Target, an antitoxin Xre/MbcA/ParS-like toxin-binding domain-containing protein from Gammaproteobacteria (possibly a single domain of it): MMGLREKMLSDSGMPGLQPRVEEIAQTLCEWTGSEDQAYQWYVEHPIASLWNKTAEQLVQEKDLVLVLDFLRSSDQLAQH

Starting binder, a nanobody of 120 residues: QVQLQESGGGLVQPGGSLRLSCTASESILRHLRVGWYRQISGKERELVARIGAFDAGTDYSDSVKGRFTITRDNTKNTVYLQMNSLKRGDTAVYYCNAILSTPFSDRDIWGQGTQVTVSS

Backbone model:
Amino acid sequence: MMGLREKMLSDSGMPGLQPRVEEIAQTLCEWTGSEDQAYQWYVEHPIASLWNKTAEQLVQEKDLVLVLDFLRSSDQLAQH
Amino acid sequence: QVQLQESGGGLVQPGGSLRLSCTASESILRHLRVGWYRQISGKERELVARIGAFDAGTDYSDSVKGRFTITRDNTKNTVYLQMNSLKRGDTAVYYCNAILSTPFSDRDIWGQGTQVTVSS
């Protein structure tokens, strides 16, 4: 079974994204509590502020940076 | 906490233009999906225009396409609705809305509204 990082790299279809993929994976694991739950969120959770697309859909559409921006903003918003 | 303040409403003649502004009380507006909705007297609130978080796309109701434009100025923490070629049917209270999302929560935030009246 493919892990979250490998899944994201495959979905992106682009080289050179490993550091961004690692940040997304670590941040999702922090929010969800486990890699299994992070994987489930990545493939299933619609993001309301980004048109109800899942993170998987965004990465497949070449918008991995939007997923990263969303997660970075969520950490910032949670602090306020 | 986060509060939205609309401004720019008023009285204008048919064919005229107005620019509405929505400013957030905290410098987080770029992280939010922001939209304009309107309530025409006697009707339910309806979508006018929306702009996604991080400027990830826009959405317009059919009734305003080509006439209204939503934009975001992150340096001013403000979203604008430029309304051109106004018609009497555009008369309504216009509301700013934002959706704040985290991995586990979504929260709607609404302004108090600003009146737009299109009349001779």

The site combined a helical face of the target, including Trp31, Trp41, Leu66, Phe70, Ser73, Ser74 and Leu77, with a loop carrying Ala48, Ser49, Leu50 and Trp51. The binder's CDR2 met that loop and the helix around Phe70, CDR3 reached across to Trp31 and Trp41, and CDR1 touched both helix and loop. Numbering is sequential along each chain and follows no antibody scheme.

All structures and binding changes were computed, and none was measured in the lab. Each mutant was built on the best design so far, the incumbent, and compared with it.

## Mutant 1: G52S, G57E, I99P

In CDR2, Gly52 grazed the target's Ser49 and Trp51, and Gly57 grazed Trp51; in CDR3, Ile99 rested on target Ala48. With the three edits applied, predicted binding went down sharply. No reliable pose emerged. Replacing glycines and adding a proline both restrict the backbone, so either loop may have been distorted.

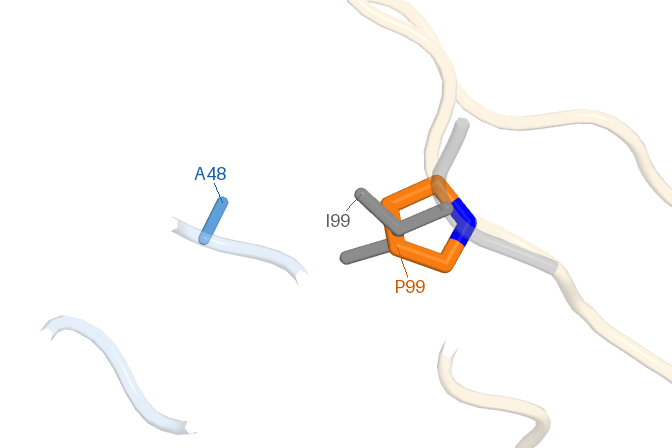
I99P beside target Ala48, laid onto the earlier pose, with the old side chain gray, the new one orange and target residues blue. In every panel, a dashed line is a polar contact in that particular model; the text counts only contacts that most of the models share.

## Mutant 2: P103D

Pro103 of CDR3 sat among the target's Trp31, Trp41, Phe70 and Ser74, its backbone hydrogen-bonded to Trp41. Were it made aspartate, binding would probably be severely compromised. The binder could not be placed with confidence, most likely because burying a carboxylate among aromatic rings is costly.

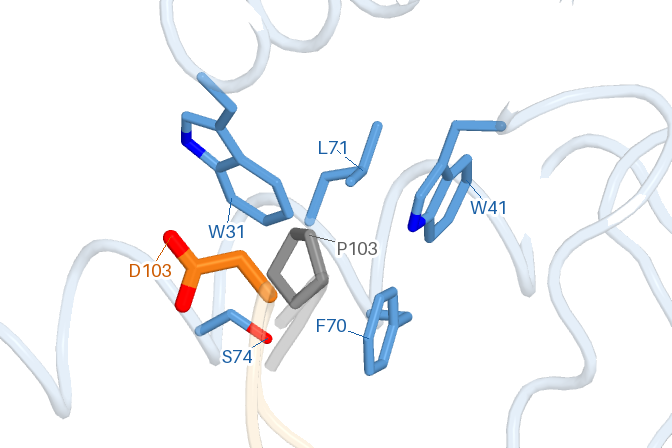
P103D among target Trp31, Trp41, Phe70, Leu71 and Ser74.

## Mutant 3: R33F, F54N

Arg33 of CDR1 lay against the target's Ser49 and Trp51, while Phe54 of CDR2 covered target Leu66, Asp69, Phe70 and Ser73. Once both edits were introduced, the modelled interaction persisted essentially unaltered, and the incumbent stayed.

Phe33 kept the arginine's partners, but Asn54 only brushed the helix. New contacts elsewhere, including binder Thr102 on target Leu77, may have offset that loss.

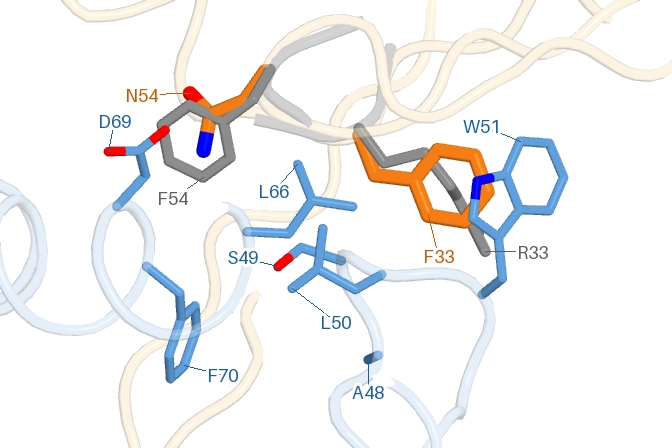
F54N and R33F with target Ser49, Trp51, Leu66, Asp69 and Phe70.

## Mutant 4: P103V

This edit replaced the binder's proline in the pocket formed by target Trp31, Trp41, Phe70 and Ser74. The variant was predicted to bind better and became the incumbent.

Val103 gave up Phe70 but kept both tryptophans and the bond to Trp41, adding a backbone hydrogen bond to Ser74. Binder His31 also bonded to target Ser73. Valine probably suited the pocket because it offers the backbone NH that proline lacks while remaining nonpolar, unlike aspartate.

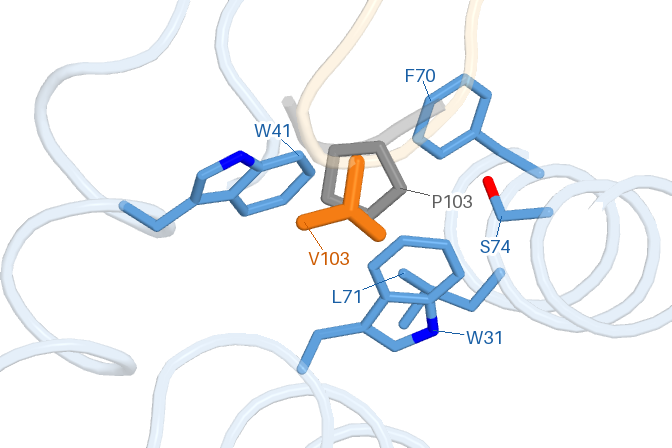
P103V among target Trp31, Trp41, Phe70, Leu71 and Ser74.

## Mutant 5: F54W

The binder's Phe54 spanned target Leu66, Asp69, Phe70 and Ser73. Carrying tryptophan there, the modelled complex appeared far less stable than the incumbent.

Both Trp54 and nearby Ala56 lost target Leu66, and the hydrogen bonds from binder His31 to Ser73 and Val103 to Trp41 disappeared. The indole was probably too large, shifting the binder enough to disturb the other loops.

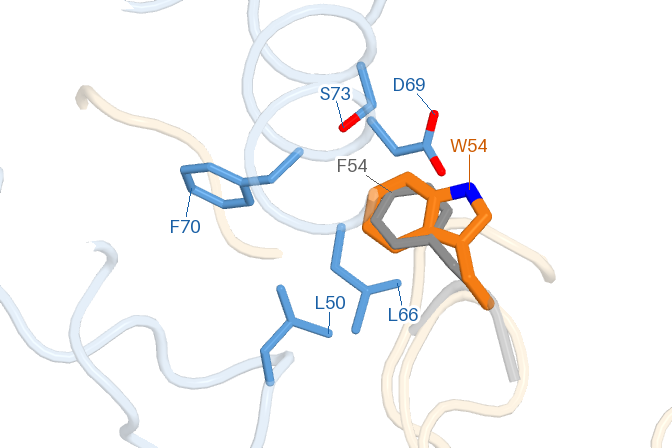
F54W against target Leu66, Asp69, Phe70 and Ser73.

## Mutant 6: R33M, A56S, V103I

The binder's Arg33 touched target Ser49 and Trp51, Ala56 touched Leu66 and bonded to Trp51 through its backbone, and Val103 lay against Trp31 and Trp41. The prediction was for binding much like the incumbent's, and the edits were not kept.

Met33 and Ser56 retained the same partners. Ile103 additionally reached target Leu71 and made a backbone bond to His45, but binder His31 lost its bond to Ser73. Gains and losses may have cancelled.

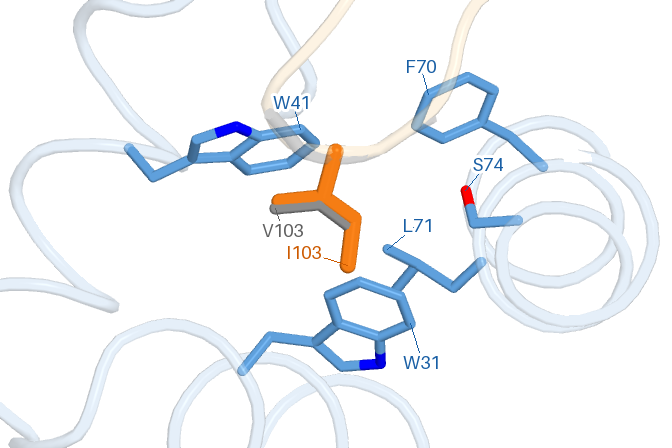
V103I among target Trp31, Trp41, Phe70, Leu71 and Ser74.

## Mutant 7: R50I, A56L

Both CDR2 residues met the target's Trp51, Arg50 by packing and Ala56 by a backbone bond, with the alanine also touching Leu66. With these edits applied, predicted binding fell steeply.

Ile50 still met Trp51 and Leu56 added target Leu50, but CDR3 lost the Val103 bond to Trp41 and the Phe104 contact with Thr32. Extra bulk at 56 may have displaced the binder, or the arginine may have been missed.

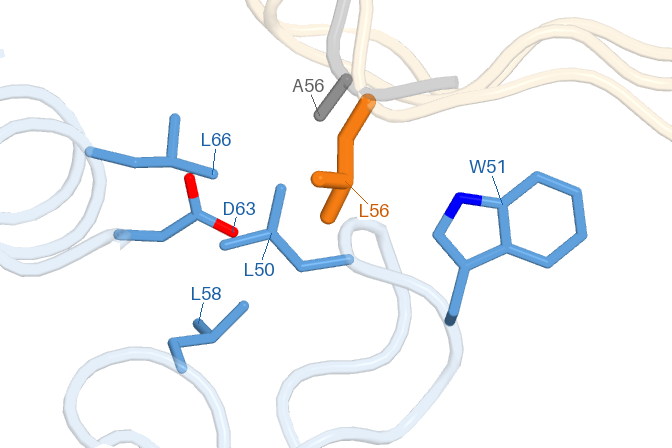
A56L near target Leu50, Trp51 and Leu66.

## Mutant 8: D106E

Asp106 of CDR3 lay just within reach of target Ala48. Were it lengthened to glutamate, binding would probably be untouched, so the incumbent stood. Glu106 did settle against Ala48, but an acidic side chain presumably gains little from a lone methyl group.

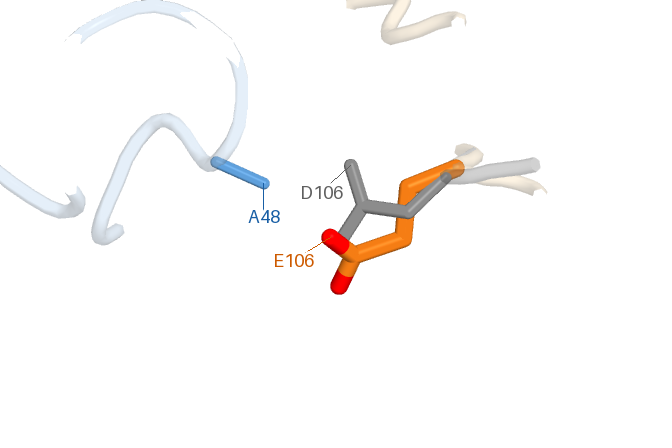
D106E beside target Ala48.

## Mutant 9: G57Y, T102W, V103I

The binder's Gly57 skimmed target Trp51, Thr102 rested on Ser74 and Leu77, and Val103 occupied the pocket at Trp31 and Trp41. Once the edits were introduced, the predicted interaction weakened drastically.

There was no trustworthy pose to inspect. Ile103 had been accommodated in mutant 6, so suspicion fell on the two large aromatics, which may have found no room.

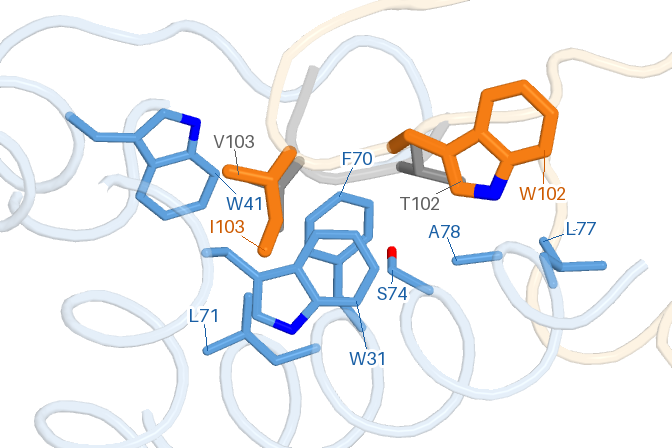
V103I and T102W with target Trp31, Trp41, Phe70, Ser74 and Leu77.

## Mutant 10: D59P

Asp59 of CDR2 leaned on the target's Trp51. The proline variant was predicted to bind worse. Pro59 still touched Trp51, so the contacts offered no explanation; proline may have strained the binder's backbone, or the carboxylate may have mattered.

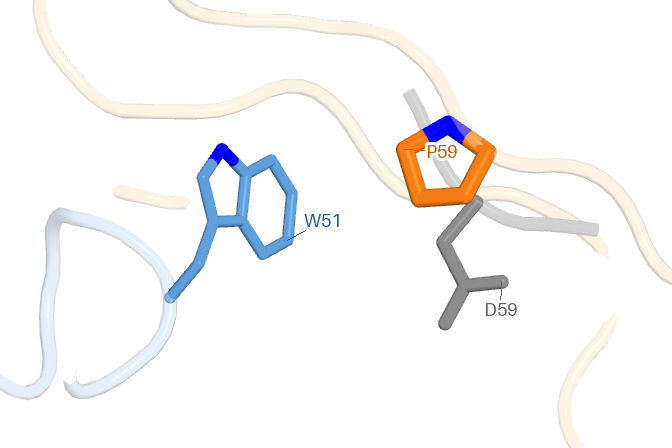
D59P beside target Trp51.

## Mutant 11: R33Y, I51L

The binder's Arg33 contacted target Ser49 and Trp51, and its Ile51 only grazed that tryptophan. Carrying both edits, the modelled complex appeared much less stable.

The new residues kept those partners, yet binder His31 lost its bond to Ser73, Phe54 left Leu66, and Ile99 left Ala48. Since phenylalanine at 33 had been tolerated in mutant 3, the tyrosine hydroxyl or repacking around Leu51 seemed likelier culprits than the ring.

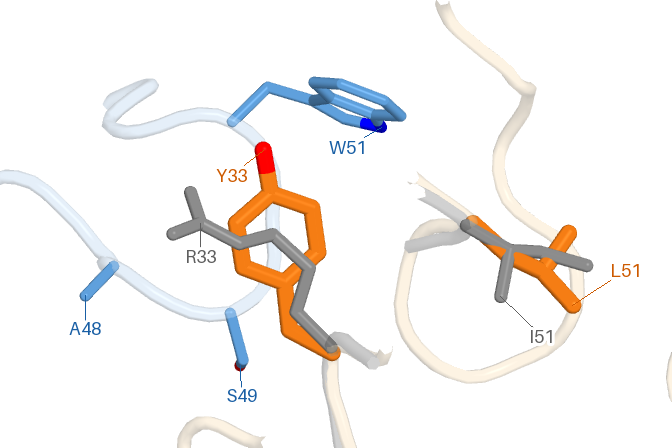
R33Y and I51L near target Ala48, Ser49 and Trp51.

## Mutant 12: H31Y, F104Y

His31 of CDR1 was hydrogen-bonded to target Ser73, and Phe104 of CDR3 lay on target Trp31 and Thr32. The double mutant was predicted to bind more loosely than the incumbent.

Tyr31 gained Leu77 but forfeited the hydrogen bond, Tyr104 lost Thr32, and binder Val103 lost its bond to Trp41. Larger side chains may have traded well-placed polar bonds for less useful packing.

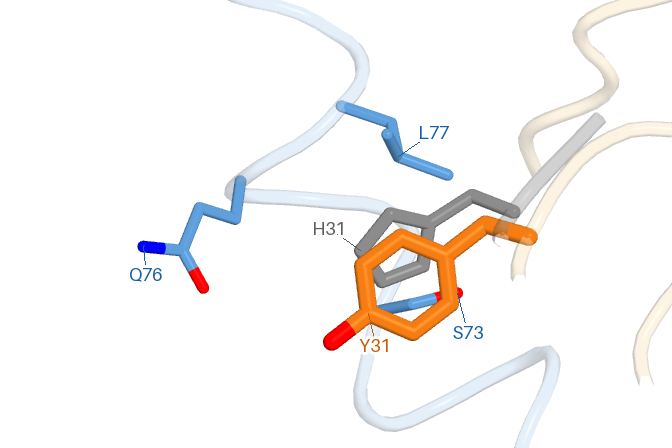
H31Y beside target Ser73, Gln76 and Leu77.

## Mutant 13: H31S, R33S

In CDR1, His31 bonded to target Ser73, and Arg33 reached Ser49 and Trp51. With both changed to serine, predicted binding went up, and this mutant became the incumbent.

Ser31 scarcely met Ser73 and Ser33 kept only Ser49, so added contact could not explain the gain. Smaller side chains may have let the binder seat more comfortably, though neither edit was tested alone.

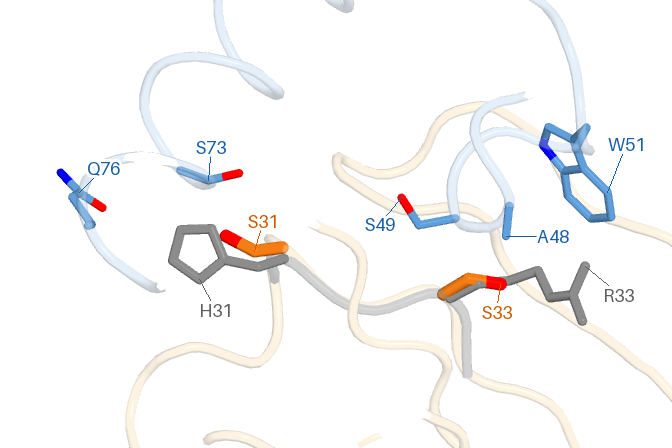
H31S and R33S with target Ser49, Trp51 and Ser73.

## Mutant 14: R50L, A56I

The binder's Arg50 lay on target Trp51, while Ala56 bonded to that residue and touched Leu66. Were these edits made, binding would probably be compromised.

The binder's new leucine kept Trp51. Ile56 added target Leu50 but lost the backbone bond, and binder Phe54 came off Ser73. As in mutant 7, crowding at 56 was plausible but inseparable from losing the arginine.

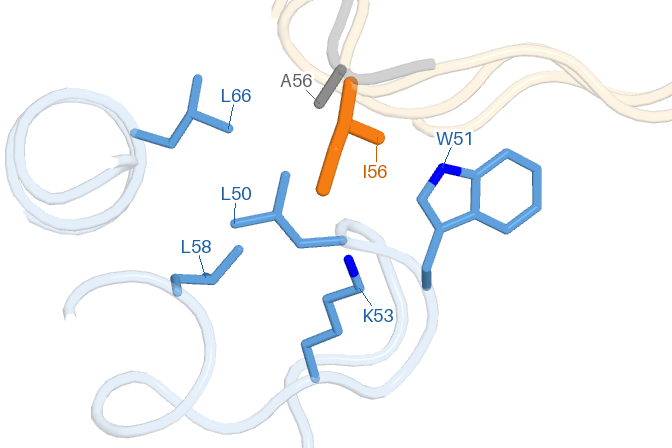
A56I near target Leu50, Trp51 and Leu66.

## Mutant 15: R50E, A53D, V103I

The binder's Arg50 touched target Trp51, Ala53 nestled against Ser49 and Leu50 with a backbone-to-backbone bond to Ser49, and Val103 sat against Trp31 and Trp41. Once these edits were introduced, the modelled interaction weakened greatly.

No dependable pose remained. The two new carboxylates were the likelier cause, since they would have faced an uncharged stretch of target loop, one of them at close quarters.

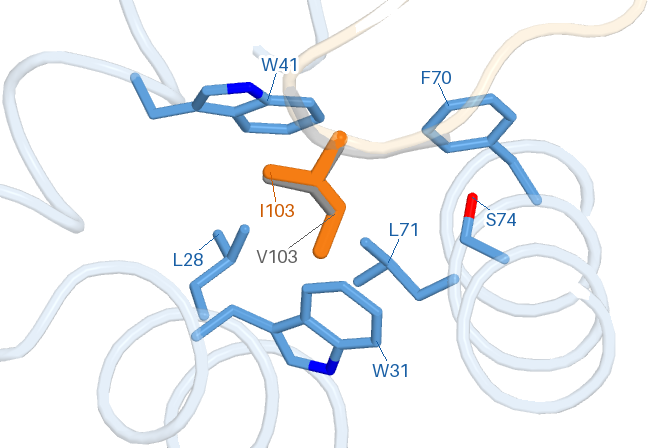
V103I among target Leu28, Trp31, Trp41, Phe70, Leu71 and Ser74.

## Mutant 16: F54L, F104L, D108E

The binder's Phe54 covered target Leu66, Asp69, Phe70 and Ser73, Phe104 touched Trp31 and Thr32, and Asp108 of CDR3 had no consistent partner. This variant was predicted to bind better and replaced the incumbent.

Leu54 gave up Ser73, Leu104 gave up Thr32, and Glu108 stayed clear of the target. Meanwhile binder Ser31 bonded to Ser73, Ser101 gained a bond to Ser49, and Thr102 reached Trp31. The leucines may have preserved hydrophobic packing while allowing a closer fit, but no single edit could be credited.

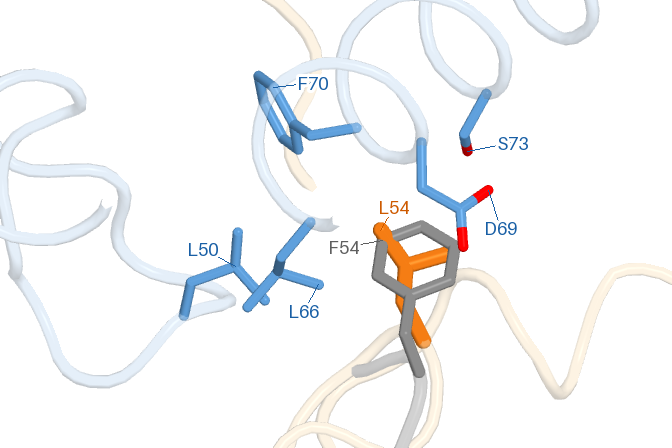
F54L against target Leu66, Asp69, Phe70 and Ser73.

## Mutant 17: S33R, V103P, L104F

These edits restored starting residues where the binder's Ser33 touched target Ser49, Val103 touched Leu28, Trp31 and Trp41, and Leu104 touched Trp31. Carrying them, the modelled complex appeared far less stable.

Old contacts with target Trp51, Phe70 and Thr32 returned, but Pro103 lacked the Leu28 contact and the bond to Ser74, and binder Thr102 left Leu77. Given mutant 4, the proline probably accounted for part of the drop.

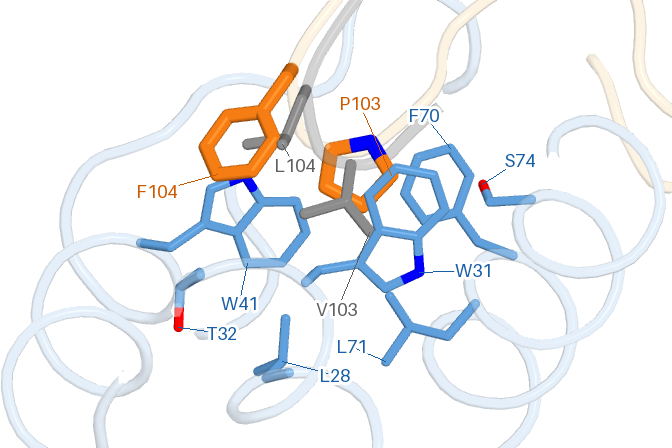
V103P and L104F with target Leu28, Trp31, Thr32, Trp41 and Ser74.

## Mutant 18: S33D, D59I

The binder's Ser33 rested on target Ser49, and Asp59 on Trp51. The prediction for this pair was looser binding. Both contacts survived, leaving the cause unclear. Asp33 may have been an unwelcome charge, or Asp59 may have been missed, as mutant 10 also suggested.

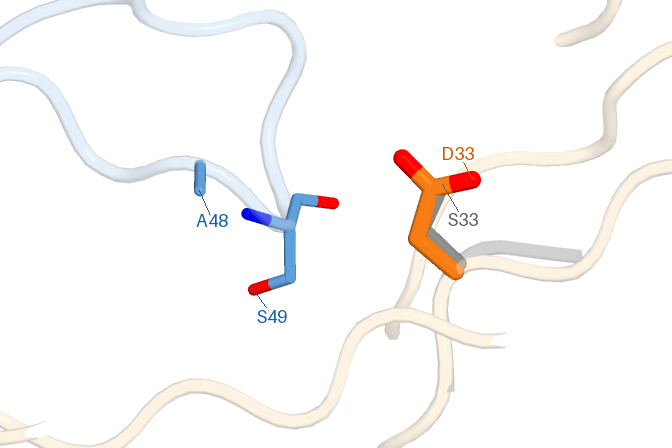
S33D beside target Ala48 and Ser49.

## Mutant 19: S31T

Ser31 of CDR1 was hydrogen-bonded to target Ser73. With threonine in its place, predicted binding stayed about flat, and the incumbent was retained. Thr31 exchanged that bond for packing against target Leu77, apparently an even trade.

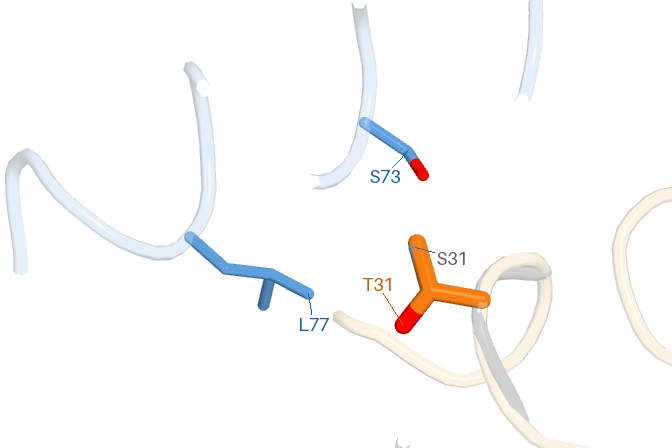
S31T between target Ser73 and Leu77.

## What the predictions favored

The best design was mutant 16, carrying H31S, R33S, F54L, P103V, F104L and D108E. It had a confidently modelled interface and was predicted to bind far better than the start.

Its sequence: QVQLQESGGGLVQPGGSLRLSCTASESILRSLSVGWYRQISGKERELVARIGALDAGTDYSDSVKGRFTITRDNTKNTVYLQMNSLKRGDTAVYYCNAILSTVLSDREIWGQGTQVTVSS

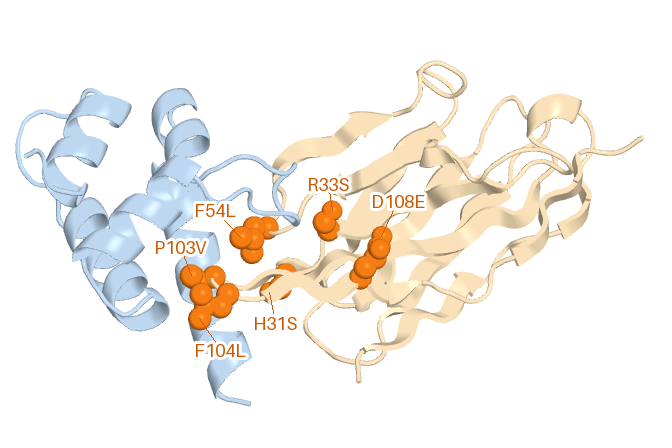
The final complex, with the target pale blue, the binder pale orange and side chains that differ from the start as orange spheres.

The predictions favored modest side chains that left the backbone hydrogen bonds intact. The clearest case was binder position 103, where valine packed against target Leu28, Trp31 and Trp41 and bonded through its backbone to Trp41 and Ser74. Proline did less well and aspartate far worse. Thr102 and Leu104 completed the cover of target Trp31.

Along the target helix, the best design put Leu54 over Leu66 and Phe70, Arg30 in a salt bridge with Asp69, a small hydroxyl residue at 31 by Ser73, and Ile28 and Leu100 on Leu77. At the target loop, it used small residues at 33, 53 and 56, with Ala53 and Ser101 bonding to Ser49, and Ala56 to Trp51. Binder Arg50 and Asp59 also lay against Trp51, and every mutant replacing either was predicted to bind worse.

The predictions argued most directly against charge at 103, tryptophan at 54 and proline at 59. Bulk at 56, 57 or 102, tyrosine at 31, 33 or 104, and new acids facing the target loop were also suspect, though tested only in combination. Extra contacts alone were a poor guide to predicted binding.